# Reading a minibinder's interface with a rubrerythrin-domain protein

The target is a bacterial rubrerythrin diiron-binding domain-containing protein, and the sequence here may be just one domain of it.

Target sequence: MDIYEFAMQMEKDGENYYRDLAQKVDNKGLKNILSFLADAEVKHHDILKKMKDNEKTQLSETKILSDVKNVFEKMKEENDTSGADTSQIELYKDALEIEKKNHEFFLEKAEEVEDQAQKEILLKLADEEESHCTILENIINFVSQPDSWLEDAEWYHLEGN

Starting binder, 63 residues: MSEEERRRREIALFRVRRLAKNVLFFAEFKVDELIEKGGSLEEIERVLREASEEIERIVEAAQ

Folding the sequences together gives this model.
């Protein structure tokens, strides 16, 4: 399996995972964030397919961190802590570990490819996987201490504060 | 089995399925990569052993 076929499957599995998680949570804000993550994985899959087919492509600037920040701000305004329970923590920690593996994979393959355009796209994909890690860390913090987390507004790592 | 116990079991099985699949997915890729690069059988055995140990930990954690 070449690296682009492997990475395309990796992103497809990620999309399915986030959509399955979104069905399991009762909080509308978390459902939206998980759907944003799933949609980002679809974008990554499509970019990787174009790279595999040697089509010129670029990864457009993403706004996922600011979109997620807006969701948390709305949850604070509505005092919405529904559906936060400790059984969800392990699901989000699992997702975080998978995103870390994906991040490391993209960094490793970016070092191995010689084509500068492909290297730049792989590095941007690694950056976006790191942003997904940041989002998941914020979700874990929310689920762990929902009232305190929303009151403290500690989502400041999401896109320029 | 109570509804809460059924839900807890469903989450545990979901986690085991997803985590074990992910471990095996990366292990298979790593083995293929080692074969292409002329890696030793000892290196391949280590990859497979580490994957097996991780799967055991995943299953134990779900109990």
């Amino acid at each position: 399996m070449d690296i682009y076929e492997f990475a395309m499957q990796m992103e497809k599995d990620g999309e399915n995972y986030y959509r399955d998680l979104a069905q399991k949570v009762d909080n509308k804000g978390l459902k939206n964030i998980l759907s944003f993550l799933a949609d980002a994985e679809v974008k990554h899959h499509d970019i990787l397919k174009k790279m595999k087919d040697n089509e010129k492509t670029q990864l457009s600037e993403t706004k996922i961190l600011s979109d997620v920040k807006n969701v948390f701000e709305k949850m604070k305004e509505e005092n919405d802590t529904s559906g936060a329970d400790t059984s969800q923590i392990e699901l989000y920690k699992d997702a975080l570990e998978i995103e870390k593996k994906n991040h490391e994979f993209f960094l490793e393959k970016a070092e191995e490819v010689e084509d500068q355009a492909q290297k730049e796209i792989l590095l941007k994909l690694a950056d976006e996987e790191e942003s997904h890690c940041t989002i998941l860390e914020n979700i874990i913090n929310f689920v762990s201490q929902p009232d305190s987390w929303l009151e403290d507004a500690e989502w400041y790592h999401l896109e320029g504060n | 089995m109570s509804e809460e116990e059924r839900r807890r079991r469903e989450i545990a099985l979901f986690r085991v399925r997803r985590l074990a699949k992910n471990v095996l997915f990366f292990a298979e890729f790593k083995v293929d990569e080692l074969i292409e690069k002329g890696g030793s059988l000892e290196e391949i055995e280590r990859v497979l052993r580490e994957a097996s140990e991780e799967i055991e930990r995943i299953v134990e954690a779900a109990q």

The site is a largely helical surface. The target's F6, M10, Y17, L91, I98 and F105 supply hydrophobic patches, interspersed with charged residues such as D13, D20, E90, D94, K101 and K109. The binder lays its first helix across this surface, and every mutation below falls in that helix.

All structures and outcomes here come from computational prediction, and none has been measured. Each variant is built on the best design so far, the incumbent, and compared with it.

## F25I

What happens when the binder's F25 becomes isoleucine? The variant scores far below the incumbent and is dropped. F25 rests on the target's F6, Q9 and M10, whereas the variant yields no reliable pose from which to read contacts. Isoleucine branches at its beta carbon, right beside the backbone, which may suit both the helix and this patch poorly.

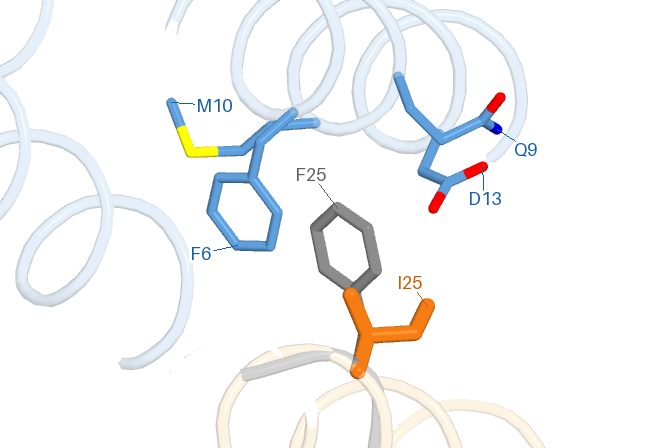
F25I laid onto the earlier design's pose, with the old side chain gray, the new one orange and the target's F6, Q9, M10 and D13 blue. These views use one predicted model apiece and draw its polar contacts as dashes; the description keeps to bonds found in a majority of the models.

## F26W

How does tryptophan fare in place of F26? It scores above the incumbent, and F26W is carried forward. Both rings touch the target's F6, M10, K101 and F105, so the gain involves no new partner, and it comes despite the binder's N22 losing its hydrogen bond to the target's K101. The broader indole ring plausibly covers the same patch more fully.

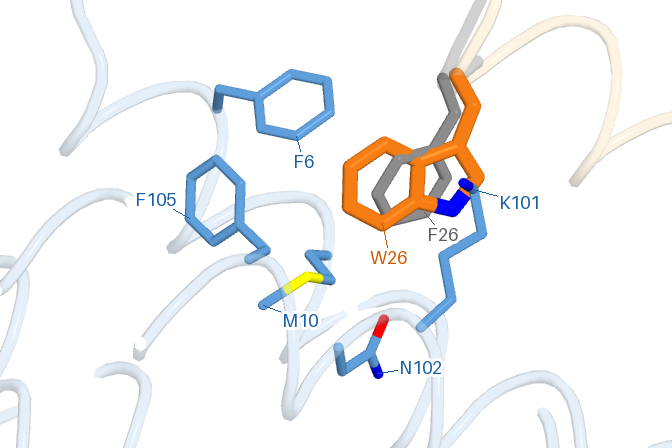
F26W beside the target's F6, M10, K101, N102 and F105.

## F14I

What does isoleucine do at the binder's position 14? This variant lands far below the incumbent. F14 spans the target's Y17, D20, K24 and L91, but isoleucine only grazes K24, and the binder's R18 also loses touch with the target's I98. A short, branched side chain seems unable to reach across this part of the site.

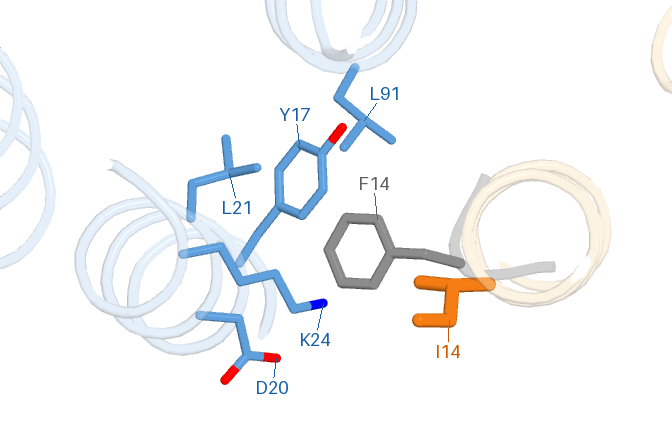
F14I with the target's Y17, D20, L21, K24 and L91.

## R18E

And if R18 becomes glutamate, reversing its charge? The design scores far below the incumbent. The arginine lies against the target's Y17 and I98, while the glutamate variant cannot be placed with confidence. The target's D13 and D20 are nearby, so repulsion between negative charges is a reasonable guess at the cause.

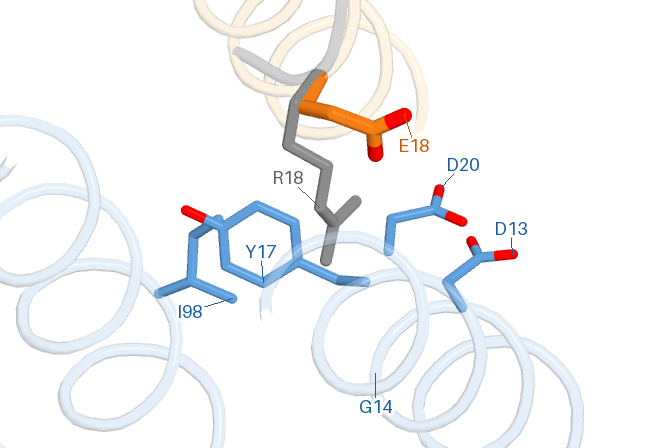
R18E laid onto the earlier design's pose, near the target's D13, Y17, D20 and I98.

## V23T

What comes of exchanging V23 for threonine, similar in shape but polar? The variant scores above the incumbent, so V23T joins F26W. Neither side chain makes lasting contact with the target, and the salt bridge from the binder's K21 to the target's D13 disappears. The contacts do not explain this gain.

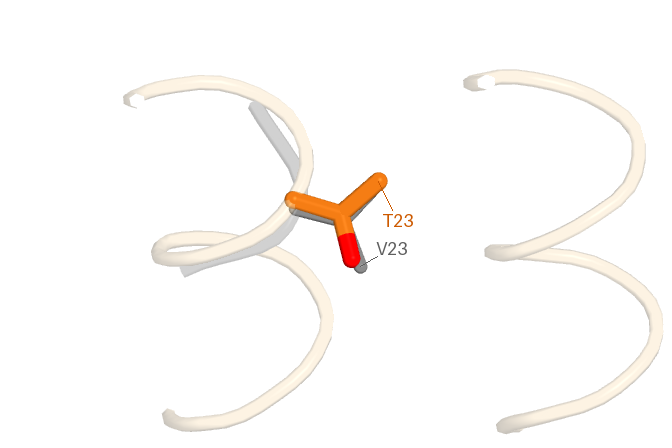
V23T, with no target residue close enough to be drawn.

## F29L

How does the design respond to leucine in place of F29? It falls far below the incumbent. The ring packs against the target's F6, F105 and K109, and leucine keeps the two phenylalanines but loses K109. Elsewhere, the binder's K21 regains its bridge to the target's D13, and the binder's E33 no longer sits near the like-charged target E112, yet neither change compensates. A flat ring that extends to the lysine's hydrocarbon stem appears to matter here.

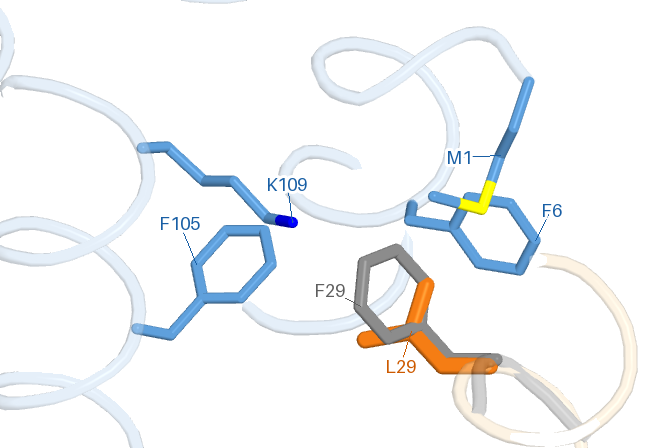
F29L among the target's M1, F6, F105 and K109.

## E28F

What follows when the acidic E28 becomes phenylalanine? The result scores far below the incumbent. Glutamate only brushes the target's M1, and phenylalanine finds no steady partner, although the bridge from the binder's K21 to the target's D13 returns. Leaving a hydrophobic ring exposed may be costly, but the contacts alone do not account for so large a drop.

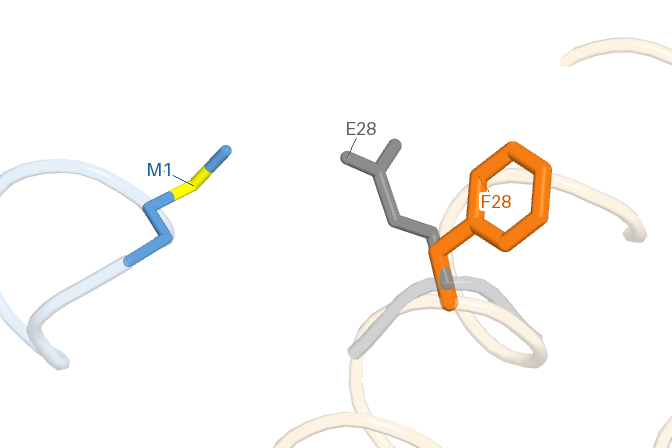
E28F near the target's M1.

## F25L

Back at position 25, what does leucine do? It scores above the incumbent, and F25L is kept alongside V23T/F26W. Leucine retains the target's F6, Q9 and M10 and adds M1. Around it, the binder's E28 settles against M1, its D32 hydrogen-bonds to the M1 backbone and its F29 reaches the target's I3, while its W26 gives up M10.

Leucine and isoleucine are isomers, so their opposite outcomes point to shape. Like phenylalanine, leucine branches farther from the backbone, and its smaller bulk may let the target's N-terminus draw closer.

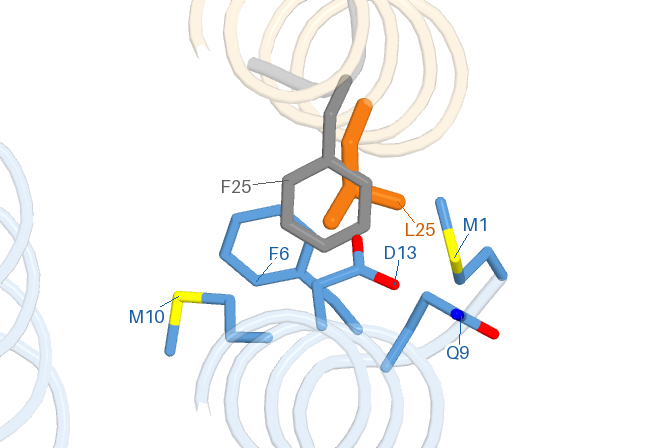
F25L with the target's M1, F6, Q9, M10 and D13.

## L19Y

What is the effect of turning L19 into tyrosine? The variant scores far below the incumbent. Tyrosine keeps leucine's contact with the target's D94 and adds I98, but its neighbours rearrange. The binder's R18 leaves the target's D13 and I98 for N16 and a salt bridge with D20. The binder's R7 loses its bridge to the target's D85, and W26 regains the target's M10. The bulkier ring may push the helix out of its preferred position, a reminder that added contacts need not mean a better fit.

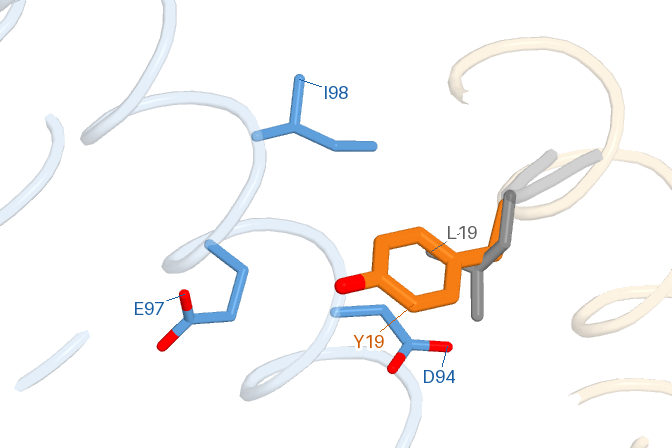
L19Y beside the target's D94, E97 and I98.

## F29Y

Where does adding a hydroxyl to F29 leave the design? It scores level with the incumbent, which stays. Tyrosine preserves the packing on the target's I3, F6, F105 and K109 and adds a hydrogen bond to K109, with no evident benefit. Taken with the leucine result, this suggests that the aromatic ring is what counts.

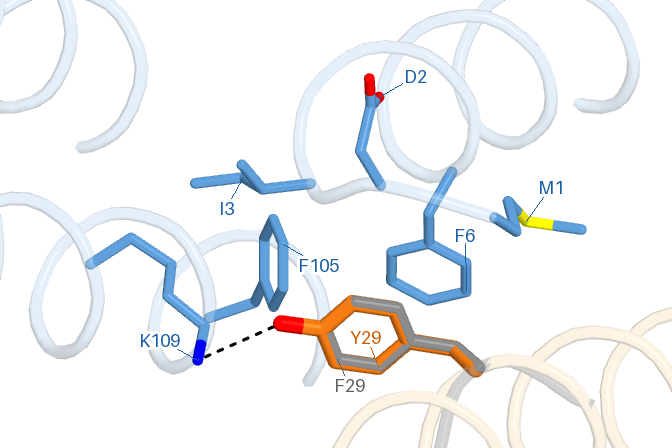
F29Y with the target's I3, F6, F105 and K109.

## R18Q

How does neutral glutamine fare at position 18? It scores about the same as the incumbent and is not adopted. Arginine now touches the target's D13, Y17 and I98, of which glutamine keeps only Y17. Meanwhile, the binder's K21 packs and forms a salt bridge with the target's D13, and its N22 again hydrogen-bonds to the target's K101. These may offset the losses, and positive charge at position 18 seems dispensable.

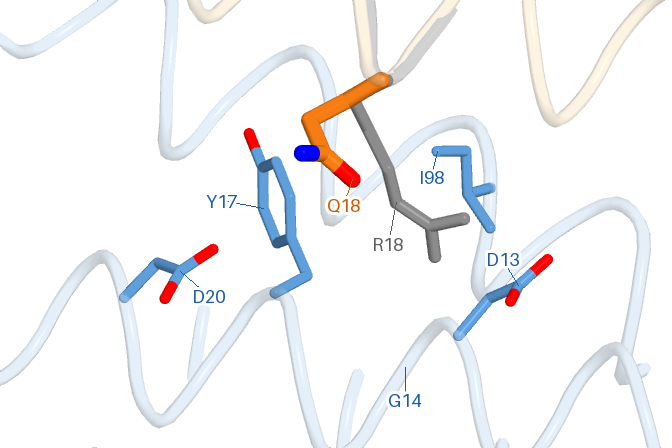
R18Q near the target's D13, Y17, D20 and I98.

## R18W

What about tryptophan at the same position? Again the variant scores on a par with the incumbent, so arginine remains. The ring lies on the target's D13, N16 and Y17, giving up I98, and the binder's K21 and N22 make the same gains as with glutamine. Since such different side chains are accepted, glutamate's negative charge looks the likeliest reason for its poor result.

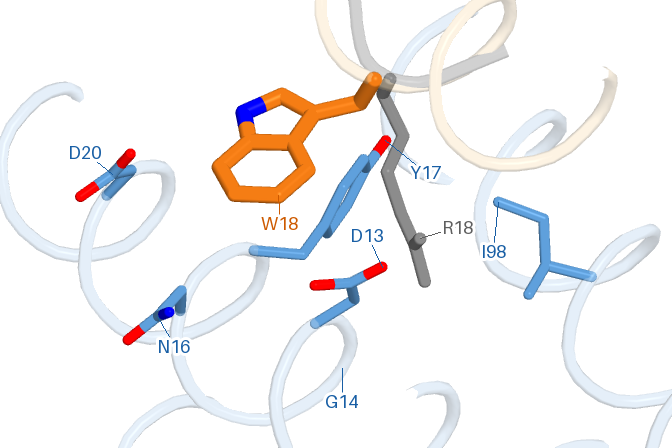
R18W with the target's D13, N16, Y17, D20 and I98.

## E33A

What happens when E33 is trimmed to alanine? The design scores much as the incumbent does, and the mutation is left behind. Glutamate forms a salt bridge with the target's K109 but also sits near the target's negatively charged E112. Alanine has neither interaction, so losing an attraction and a repulsion together may roughly cancel out.

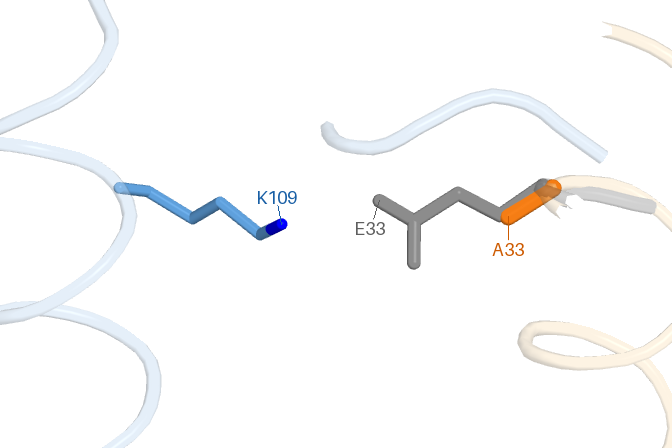
E33A near the target's K109.

## F14M

How does methionine compare with phenylalanine at position 14? The two score about evenly, and the incumbent keeps F14. Methionine loses the target's Y17 but holds on to D20, L21, K24 and L91. Its long, flexible chain reaches where isoleucine does not, suggesting that this position needs hydrophobic reach more than it needs a ring.

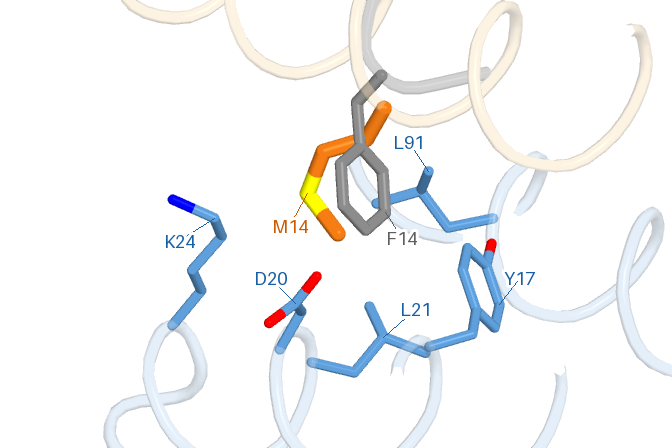
F14M among the target's Y17, D20, L21, K24 and L91.

## R7V

What does replacing R7 with valine do? The variant scores in line with the incumbent and is not retained. Arginine makes a salt bridge to the target's D85 and a hydrogen bond to its S87, while valine has no lasting target contact. These polar links lie at the edge of the site, where competition from water may limit their value.

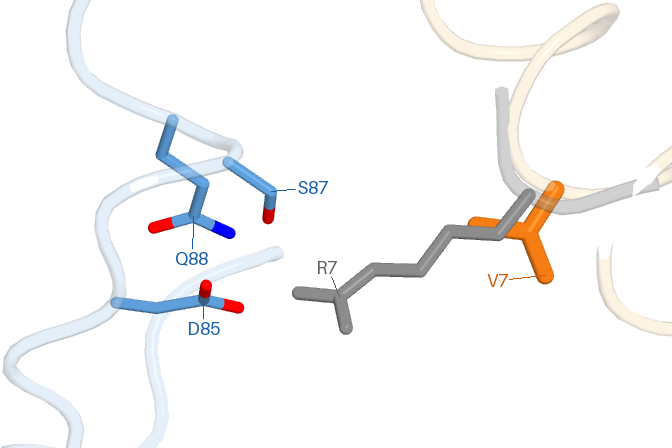
R7V near the target's D85, S87 and Q88.

## W26V

How does valine do in place of W26? It scores below the incumbent, so tryptophan stays. The indole covers the target's F6, K101 and F105, but valine reaches only F6. The binder's F29 also loses the target's F105 and K109, although its K21 gains packing and a salt bridge with the target's D13. The order here, tryptophan over phenylalanine and over valine, suggests that a broad ring fills this patch and helps seat its neighbour.

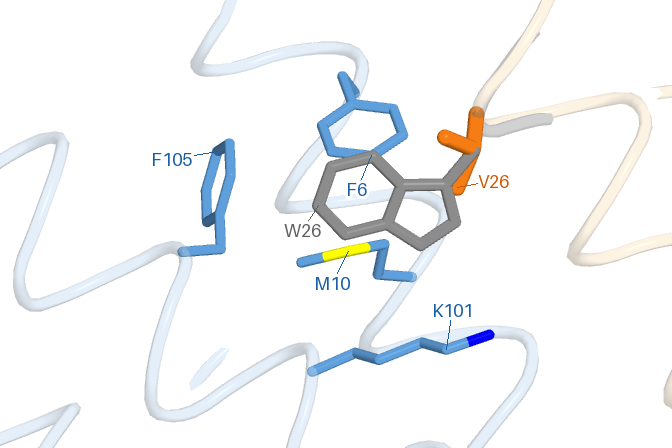
W26V with the target's F6, M10, K101 and F105.

## What this target wants from a binder

The best design overall is V23T/F25L/F26W. It scores far above the starting binder, and its interface is predicted with confidence.

Final sequence: MSEEERRRREIALFRVRRLAKNTLLWAEFKVDELIEKGGSLEEIERVLREASEEIERIVEAAQ

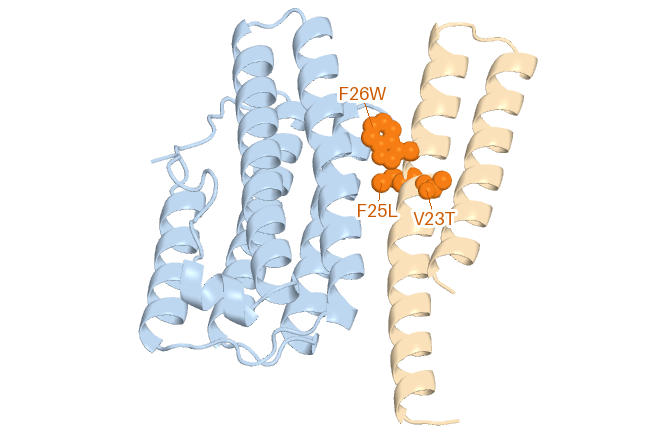
The whole final complex, with the target pale blue, the binder pale orange and the side chains that differ from the start as orange spheres.

The predictions favor a helix anchored in two hydrophobic regions. Around the target's F6 and F105, the binder does best with leucine at 25, tryptophan at 26 and phenylalanine or tyrosine at 29. Near the target's L21, K24 and L91, binder position 14 needs a long hydrophobic side chain, either phenylalanine or methionine. The binder's I11 and R15 also rest on L91, with R15 bridging to the target's E90 and D94, but their importance is untested.

Binder position 18 accepts arginine, glutamine or tryptophan, and the salt bridges made by the binder's R7 and E33 can each be removed with little predicted effect. Threonine is favored over valine at 23, for reasons the contacts leave open.

The predictions argue against beta-branched residues at binder positions 14, 25 and 26, leucine at 29, negative charge at 18, and swapping L19 or E28 for an aromatic ring. Overall, they reward side chains shaped to the hydrophobic patches more consistently than extra salt bridges or hydrogen bonds.